# Editing a nanobody against a Streptomyces PPOX class oxidoreductase

The starting design is a 112-residue nanobody (VHH) that sits against strands and a neighbouring helix of a PPOX class F420-dependent oxidoreductase from Streptomyces.

Target sequence: MTGPPHLAVLTTLLPDGHPQSHVVWVGHEPGRLLVNTERHRAKYRNVLRDSRVTVLLVDGHDPHRFLEVRGAVTEVVGGSAARQHADRLSHAYRGRGYPSESIRTERVVLVIEPLRCLAAQGPSLRTLDAGPRGQGEWSPPRPE

Starting design: EVQLVESGGGLVQAGGSLRLSCVASGIISSDDLMAWYRQPPGNERDWVATIRNERTGYADSVKGRFTVSRDNAKNTLYLQMNSLEPEDTATYYCWDYEGNIWGQGTLVTVSS

The predicted pose of the binder on its target:
């Protein structure tokens, strides 16, 4: 699937367990979703306390086509790799690098392992189990 | 119905090593996502390490010093902690994603 990248909604858990939703840019690797943020952001603090997350991806051409990914943050990557990832996401979403003046604390990548997925295609919904079972592993849609 | 029981905590001097175990009392799959968290005295719980199959991830504060592993035949998750620092003092918890199940915890105290 090709085209402009989709905005996503990341949902994390507040200290009392209440869900908090964040509009984010999303990147991907085979079998994983990547969200770039800063150490001072609520989404960062929330996932360190409780790594469970939900990511909603809505198709940019058909809003009835979406993917809900339930899983957990399993890795946090900092340093120059995270800074470079922020630039790559910014280029994909805005056509230019991430402005340094917009950075207030260290950039980090939240690496999300998808464990359960619900996909909608037209009037149908189906549940997918995400996992490293060799061939047939789910991957997020690529931007067009 | 999985219950998790941590063990192996105790008092250790800075620079020392300790191996924590988490035994699951029910059947778990090797592709279940499991993790270690810790709660320092008076502070919030923090993620330490995660494992699923062969894939592992670590918090920056423990990377290079801690190793998570699993023995599927024994339904046991391990945390090998090396080069311990006083800041590692905490109650350590084992966690299973599927059921959102936590163990009761095991206390690790690192003295200077």
């Amino acid at each position: 699937m090709t085209g402009p990248p989709h905005l996503a909604v990341l949902t994390t858990l507040l200290p009392d367990g209440h869900p908090q939703s964040h509009v984010v840019w999303v990147g991907h690797e085979p079998g994983r979703l990547l969200v770039n943020t800063e150490r001072h952001r609520a989404k960062y603090r929330n996932v360190l306390r409780d790594s469970r997350v939900t990511v909603l991806l809505v198709d940019g051409h058909d809003p009835h086509r979406f993917l809900e990914v339930r899983g957990a943050v399993t890795e946090v990557v900092g340093g120059s790799a995270a800074r470079q990832h922020a630039d790559r996401l910014s280029h994909a979403y805005r056509g230019r690098g991430y402005p340094s003046e917009s950075i207030r604390t260290e950039r980090v990548v939240l690496v999300i392992e998808p464990l359960r997925c619900l996909a909608a295609q037209g009037p149908s919904l189906r549940t997918l189990d995400a996992g490293p079972r060799g061939q047939g592993e789910w991957s997020p849609p690529r931007p067009e | 119905e999985v219950q998790l029981v941590e063990s192996g905590g105790g008092l250790v001097q800075a620079g020392g090593s300790l191996r924590l175990s988490c035994v699951a009392s029910g059947i778990i799959s090797s592709d279940d996502l499991m993790a270690w968290y810790r709660q320092p005295p008076g502070n919030e719980r923090d993620w330490v390490a995660t494992i699923r199959n062969e894939r592992t991830g670590y918090a920056d504060s423990v990377k290079g010093r801690f190793t998570v592993s699993r023995d599927n035949a024994k339904n046991t998750l391990y945390l090998q902690m090396n080069s311990l620092e006083p800041e590692d003092t905490a109650t350590y918890y084992c966690w299973d994603y599927e059921g959102n199940i936590w163990g009761q915890g095991t206390l690790v105290t690192v003295s200077s």

All structures and binding outcomes here are computational estimates, and none has been measured. Numbering runs sequentially along each chain, without an antibody scheme.

The binder's framework holds the helix region: W47 makes a backbone hydrogen bond with target L48, Y37 hydrogen-bonds to target S51, and E44 pairs with target R45 and R49. The CDR loops cover the strands, where binder L33 and Y97 meet target L115, and binder R52 and R55 form salt bridges with target E113.

## Step 1: R52Y

Binder R52, in CDR2, lies against target E113 and L115 and pairs with the charge of E113. Under R52Y, predicted binding to the target is severely impaired.

The variant has no reliable pose. Tyrosine keeps the bulk but lacks the positive charge, so loss of the salt bridge is the likely cause.

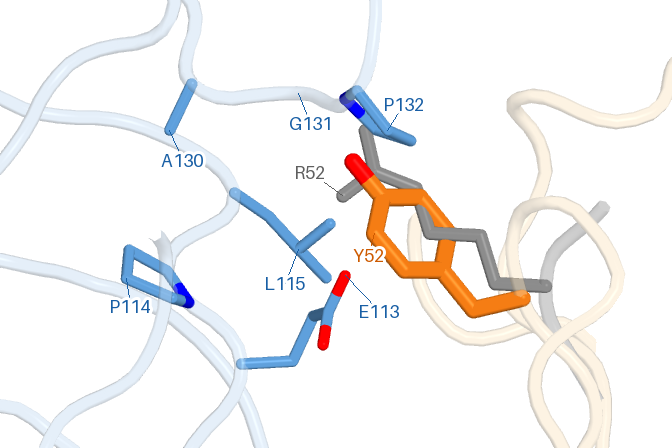
R52Y is overlaid on the earlier pose near target E113 and L115, with the old side chain gray, the new one orange and target residues blue. Dashes in these pictures mark polar contacts in a single prediction; the text goes by what most predictions agree on, which may be fewer bonds.

## Step 2: D31P, N53R and Y97R

Binder D31 (CDR1) forms a salt bridge with target R133, and binder N53 (CDR2) has no steady partner. Binder Y97 (CDR3) rests on target R52, G71, A72 and L115. With D31P, N53R and Y97R, the design is predicted to be a far poorer binder than the current lead.

No new contacts can be assigned. Removing a salt bridge and bringing a positive charge toward target R52 could both hurt, but this step cannot separate them.

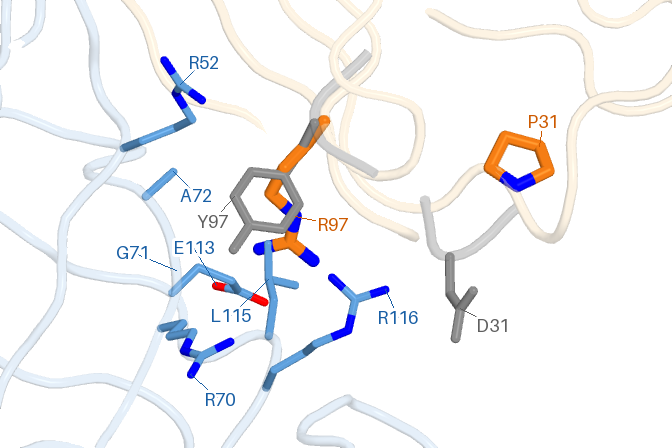
Y97R and D31P are overlaid on the earlier pose, with target R52, G71, A72 and L115.

## Step 3: S29P

Binder S29, in CDR1, makes no lasting contact with the target. The S29P variant's modelled grip is tighter than before, and it becomes the current lead.

P29 has no steady partner either, so the contacts do not explain the gain.

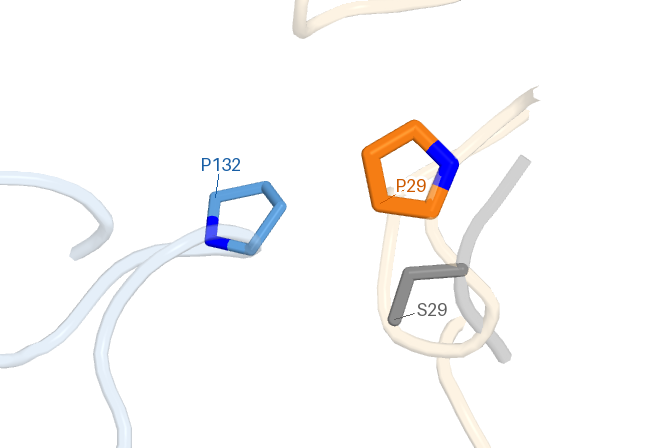
S29P is shown with target P132.

## Step 4: Y97F

Binder Y97 covers the patch formed by target R52, G71, A72 and L115. In terms of predicted binding, Y97F is a large step backward from the current lead.

The binder can no longer be placed with confidence. Only the hydroxyl is gone, which suggests that the ring's polar tip matters, although no specific hydrogen bond accounts for this.

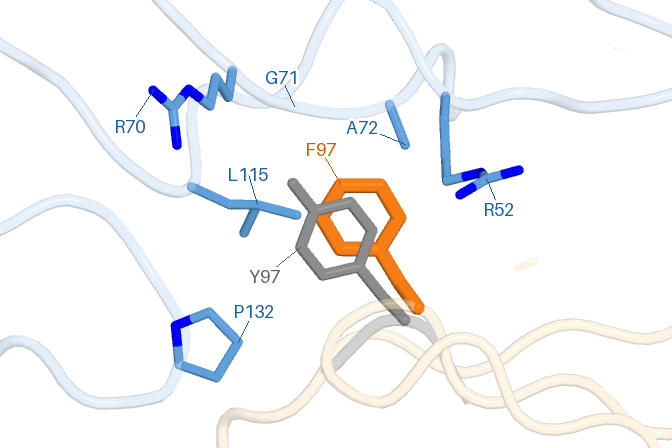
Y97F is overlaid on the earlier pose among target R52, G71, A72 and L115.

## Step 5: L33F

Binder L33, in CDR1, sits against target T74 and L115. L33F sharply lowers this binder's computed affinity.

No dependable pose emerges. Both side chains are hydrophobic, so shape is the probable issue: a rigid ring may not fit where leucine does.

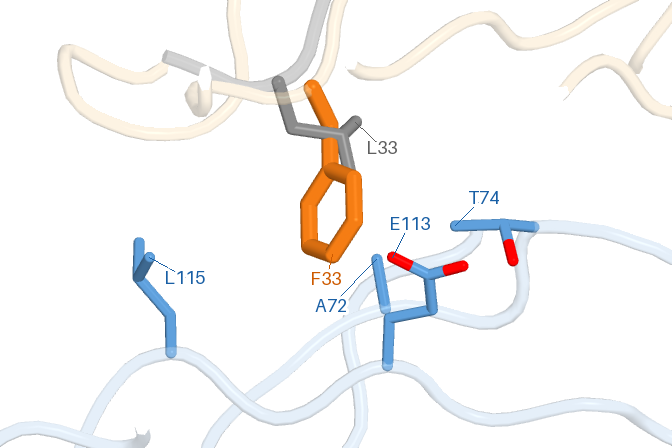
L33F is shown with target A72, T74, E113 and L115.

## Step 6: D32S, R55P and G57L

Binder D32 (CDR1) has no steady contact. In CDR2, R55 lies near the like charge of target R32, and G57 grazes target T74. Under D32S, R55P and G57L, binding is predicted to be greatly impaired.

The variant's placement is uncertain. Proline could distort CDR2 and leucine could crowd the target strand, but no single edit can be blamed.

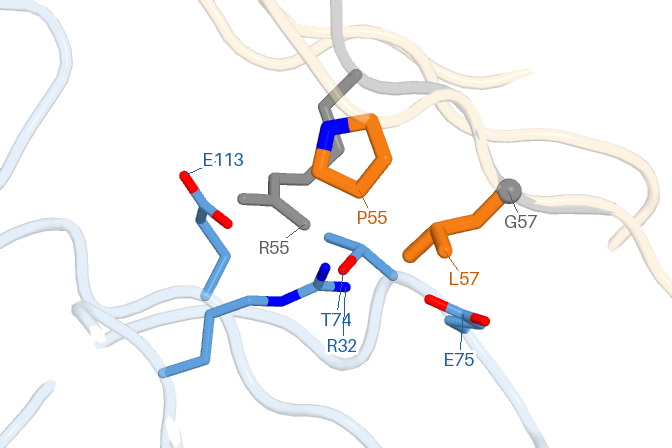
R55P and G57L are overlaid on the earlier pose near target R32, T74, E75 and E113.

## Step 7: D32E

Binder D32 has no regular partner on the target. With D32E, the binder is expected to be about on par with the current lead, and the edit is not kept.

E32 also finds no steady contact. Keeping the charge while adding a little length apparently changes little here.

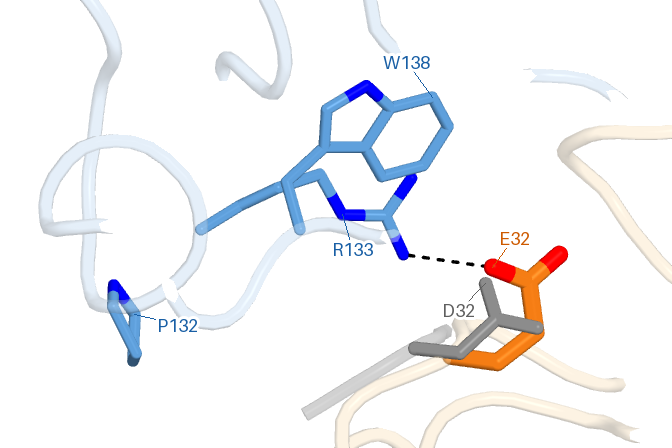
D32E is shown with target P132, R133 and W138.

## Step 8: G57S, E98R and G99D

Binder G57 only brushes target T74. In CDR3, E98 makes marginal contact with target R133, and G99 has no steady partner. With G57S, E98R and G99D, the predicted grip is tighter than before, and all three edits enter the current lead.

S57 hydrogen-bonds to the backbone of target T74 and leans on target E75, while binder W47 loses its contact with T74. Binder R98 and D99 make no lasting contacts. A small hydroxyl side chain suits exposed strand backbone, so the new bond is a plausible source of the gain, though G57S is not tested alone.

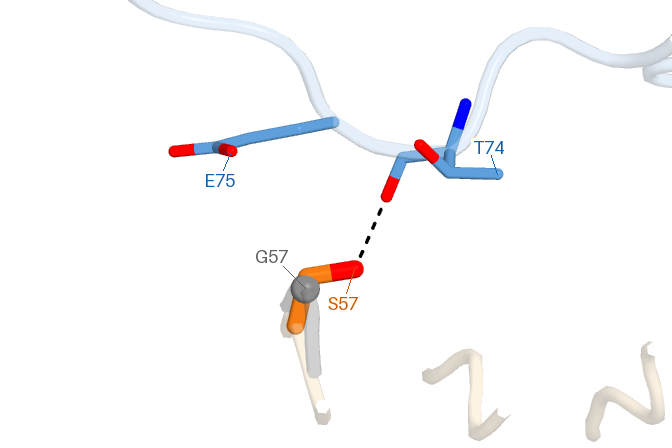
G57S is shown with target T74 and E75.

## Step 9: N100E

Binder N100, in CDR3, lies against target R52. In terms of computed binding, N100E is a major setback relative to the current lead.

Glutamate might seem a natural partner for arginine, yet no convincing pose forms. The longer side chain may fit badly, or its charge may be unwelcome beside binder D99.

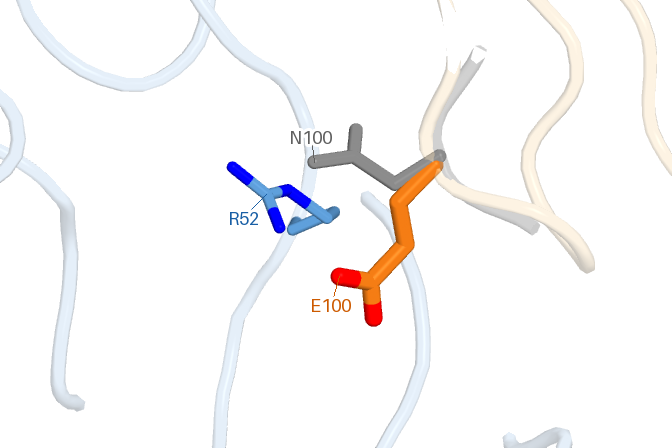
N100E is overlaid on the earlier pose beside target R52.

## Step 10: T50L, R55Y and S57T

In CDR2, T50 touches target T74, R55 is near target R32, and S57 bonds to the target's T74 backbone and touches E75. Under T50L, R55Y and S57T, modelled binding is heavily impaired.

The new contacts are unresolved. Enlarging two side chains beside target T74 may overcrowd the strand, though the change at binder position 55 could also be responsible.

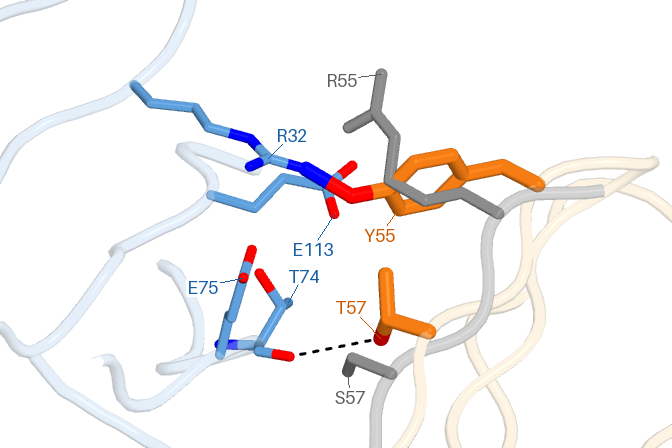
S57T and R55Y are shown with target R32, T74, E75 and E113.

## Step 11: Y97R

Binder Y97 still spans target R52, G71, A72 and L115. With Y97R alone, the design is predicted to be a much poorer binder than the current lead.

The variant does not settle into a clear pose. Arginine gives up the ring and probably meets repulsion from target R52. This edit may therefore have been enough to cause the loss in step 2.

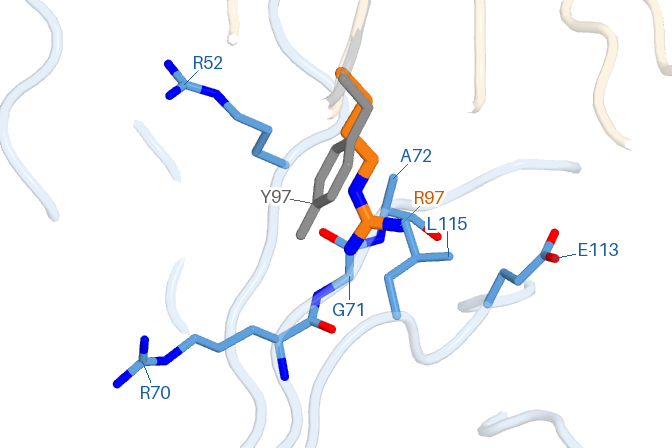
Y97R is overlaid on the earlier pose near target R52, R70, G71, A72 and L115.

## Step 12: Y97M

The ring of binder Y97 lies over the target's small G71 and A72, with R52 and L115 alongside. The Y97M variant's predicted grip is far looser than before.

Its position on the target is uncertain. A flexible hydrophobic chain seems no substitute for tyrosine, and with Y97F and Y97R this points to a need for both ring and hydroxyl.

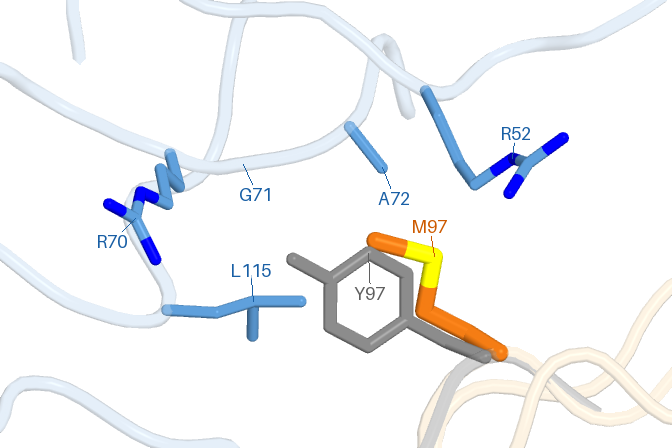
Y97M is shown with target R52, G71, A72 and L115.

## Step 13: L33F

In the current lead, which now carries the step 8 edits, binder L33 rests on target T74. Here L33F greatly lowers predicted affinity.

As in step 5, there is no trustworthy pose. The same result in two backgrounds supports the idea that the site cannot accommodate the ring.

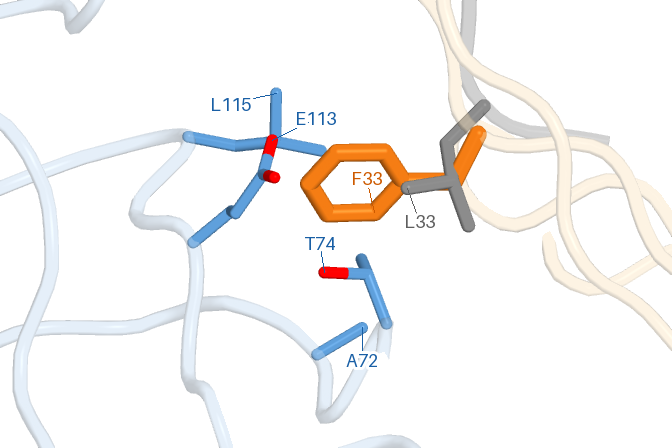
L33F is shown beside target A72, T74, E113 and L115.

## Step 14: N53F, R55W and Y97T

Binder N53 has no steady contact, binder R55 is close to target R32, and binder Y97 covers target R52, G71, A72 and L115. In terms of expected binding, combining N53F, R55W and Y97T is a long step backward.

No contacts can be read reliably. Given the other edits at position 97, losing tyrosine could suffice, but the two new aromatic groups in CDR2 may contribute.

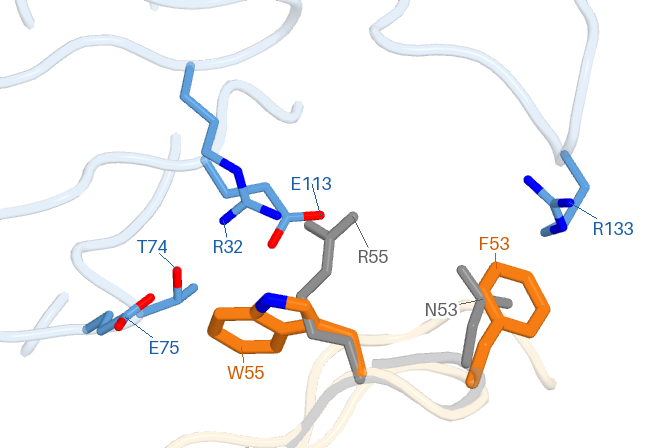
R55W and N53F are overlaid on the earlier pose with target R32, T74, E75, E113 and R133.

## Step 15: D31W, R55K and S57T

Binder D31 skims target P132, binder R55 neighbours target R32, and binder S57 engages target T74 and E75. Under D31W, R55K and S57T, computed binding is badly impaired.

The variant lacks a well-defined pose. S57T also appears in step 10, so its extra methyl is a suspect, but the bulky tryptophan or the lysine could equally be at fault.

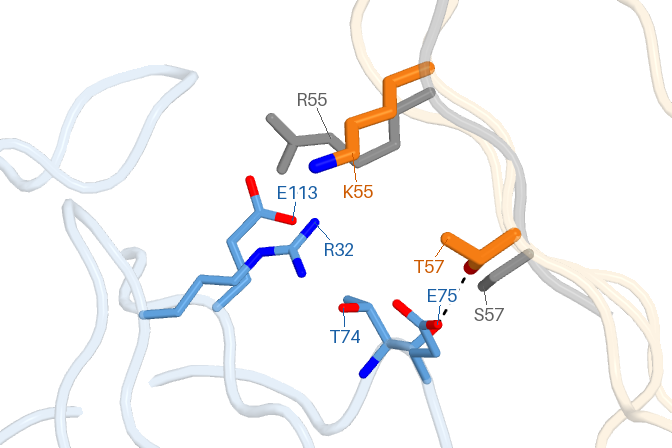
S57T and R55K are shown with target R32, T74, E75 and E113.

## Step 16: P29S

Binder P29 has no steady target contact, and P29S restores the starting residue. The variant is predicted to be a better binder than the current lead and replaces it.

S29 still has no lasting partner, but binder D31 now rests against target P132, and binder N100 gains a hydrogen bond to target R52. Since the opposite edit helps in step 3, the effect is probably indirect and dependent on the rest of the sequence, or partly variation between predictions.

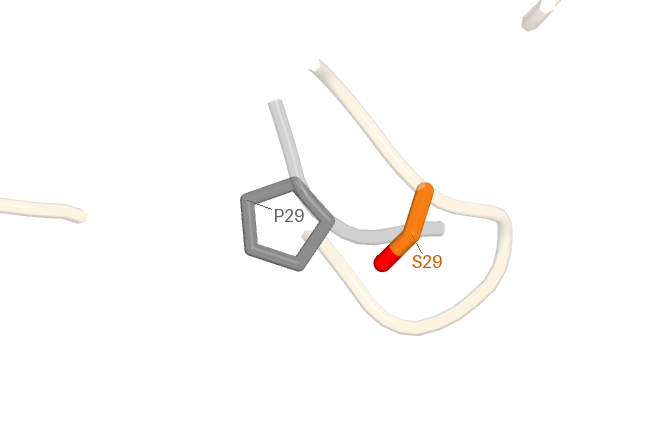
P29S is shown with no target residue near enough to draw.

## The resulting design

The best design overall comes from step 16: EVQLVESGGGLVQAGGSLRLSCVASGIISSDDLMAWYRQPPGNERDWVATIRNERTSYADSVKGRFTVSRDNAKNTLYLQMNSLEPEDTATYYCWDYRDNIWGQGTLVTVSS

It differs from the start by G57S, E98R and G99D and is predicted to bind far better, with moderate confidence in the modelled interface.

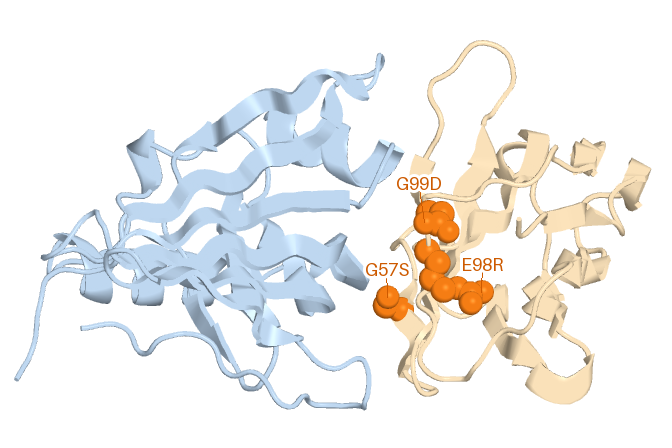
The whole final complex is shown with the target pale blue, the binder pale orange and the side chains that differ from the start as orange spheres.

## What this target wants from a binder

The predictions favor a close fit along the target's strands. Binder position 97 prefers tyrosine over target R52, G71, A72 and L115, and position 33 prefers leucine against target T74 and L115. The best design keeps small polar side chains beside target T74: threonine at 50 and a backbone-bonding serine at 57, the latter introduced together with R98 and D99.

Around this core, the models favor complementary polar groups. Binder R52 and R55 pair with target E113, while binder E44 and D60 pair with target R49 and R39, respectively. Target R52 is met by binder W95 and a neutral N100. Framework Y37 and W47 hold target L48, R49 and S51, though no edit tests them.

The predictions argue against phenylalanine, methionine or arginine at binder position 97, phenylalanine at 33, tyrosine at 52 and glutamate at 100. They also disfavor replacing binder R55 or going larger than serine at 57, although that evidence comes only from combined edits.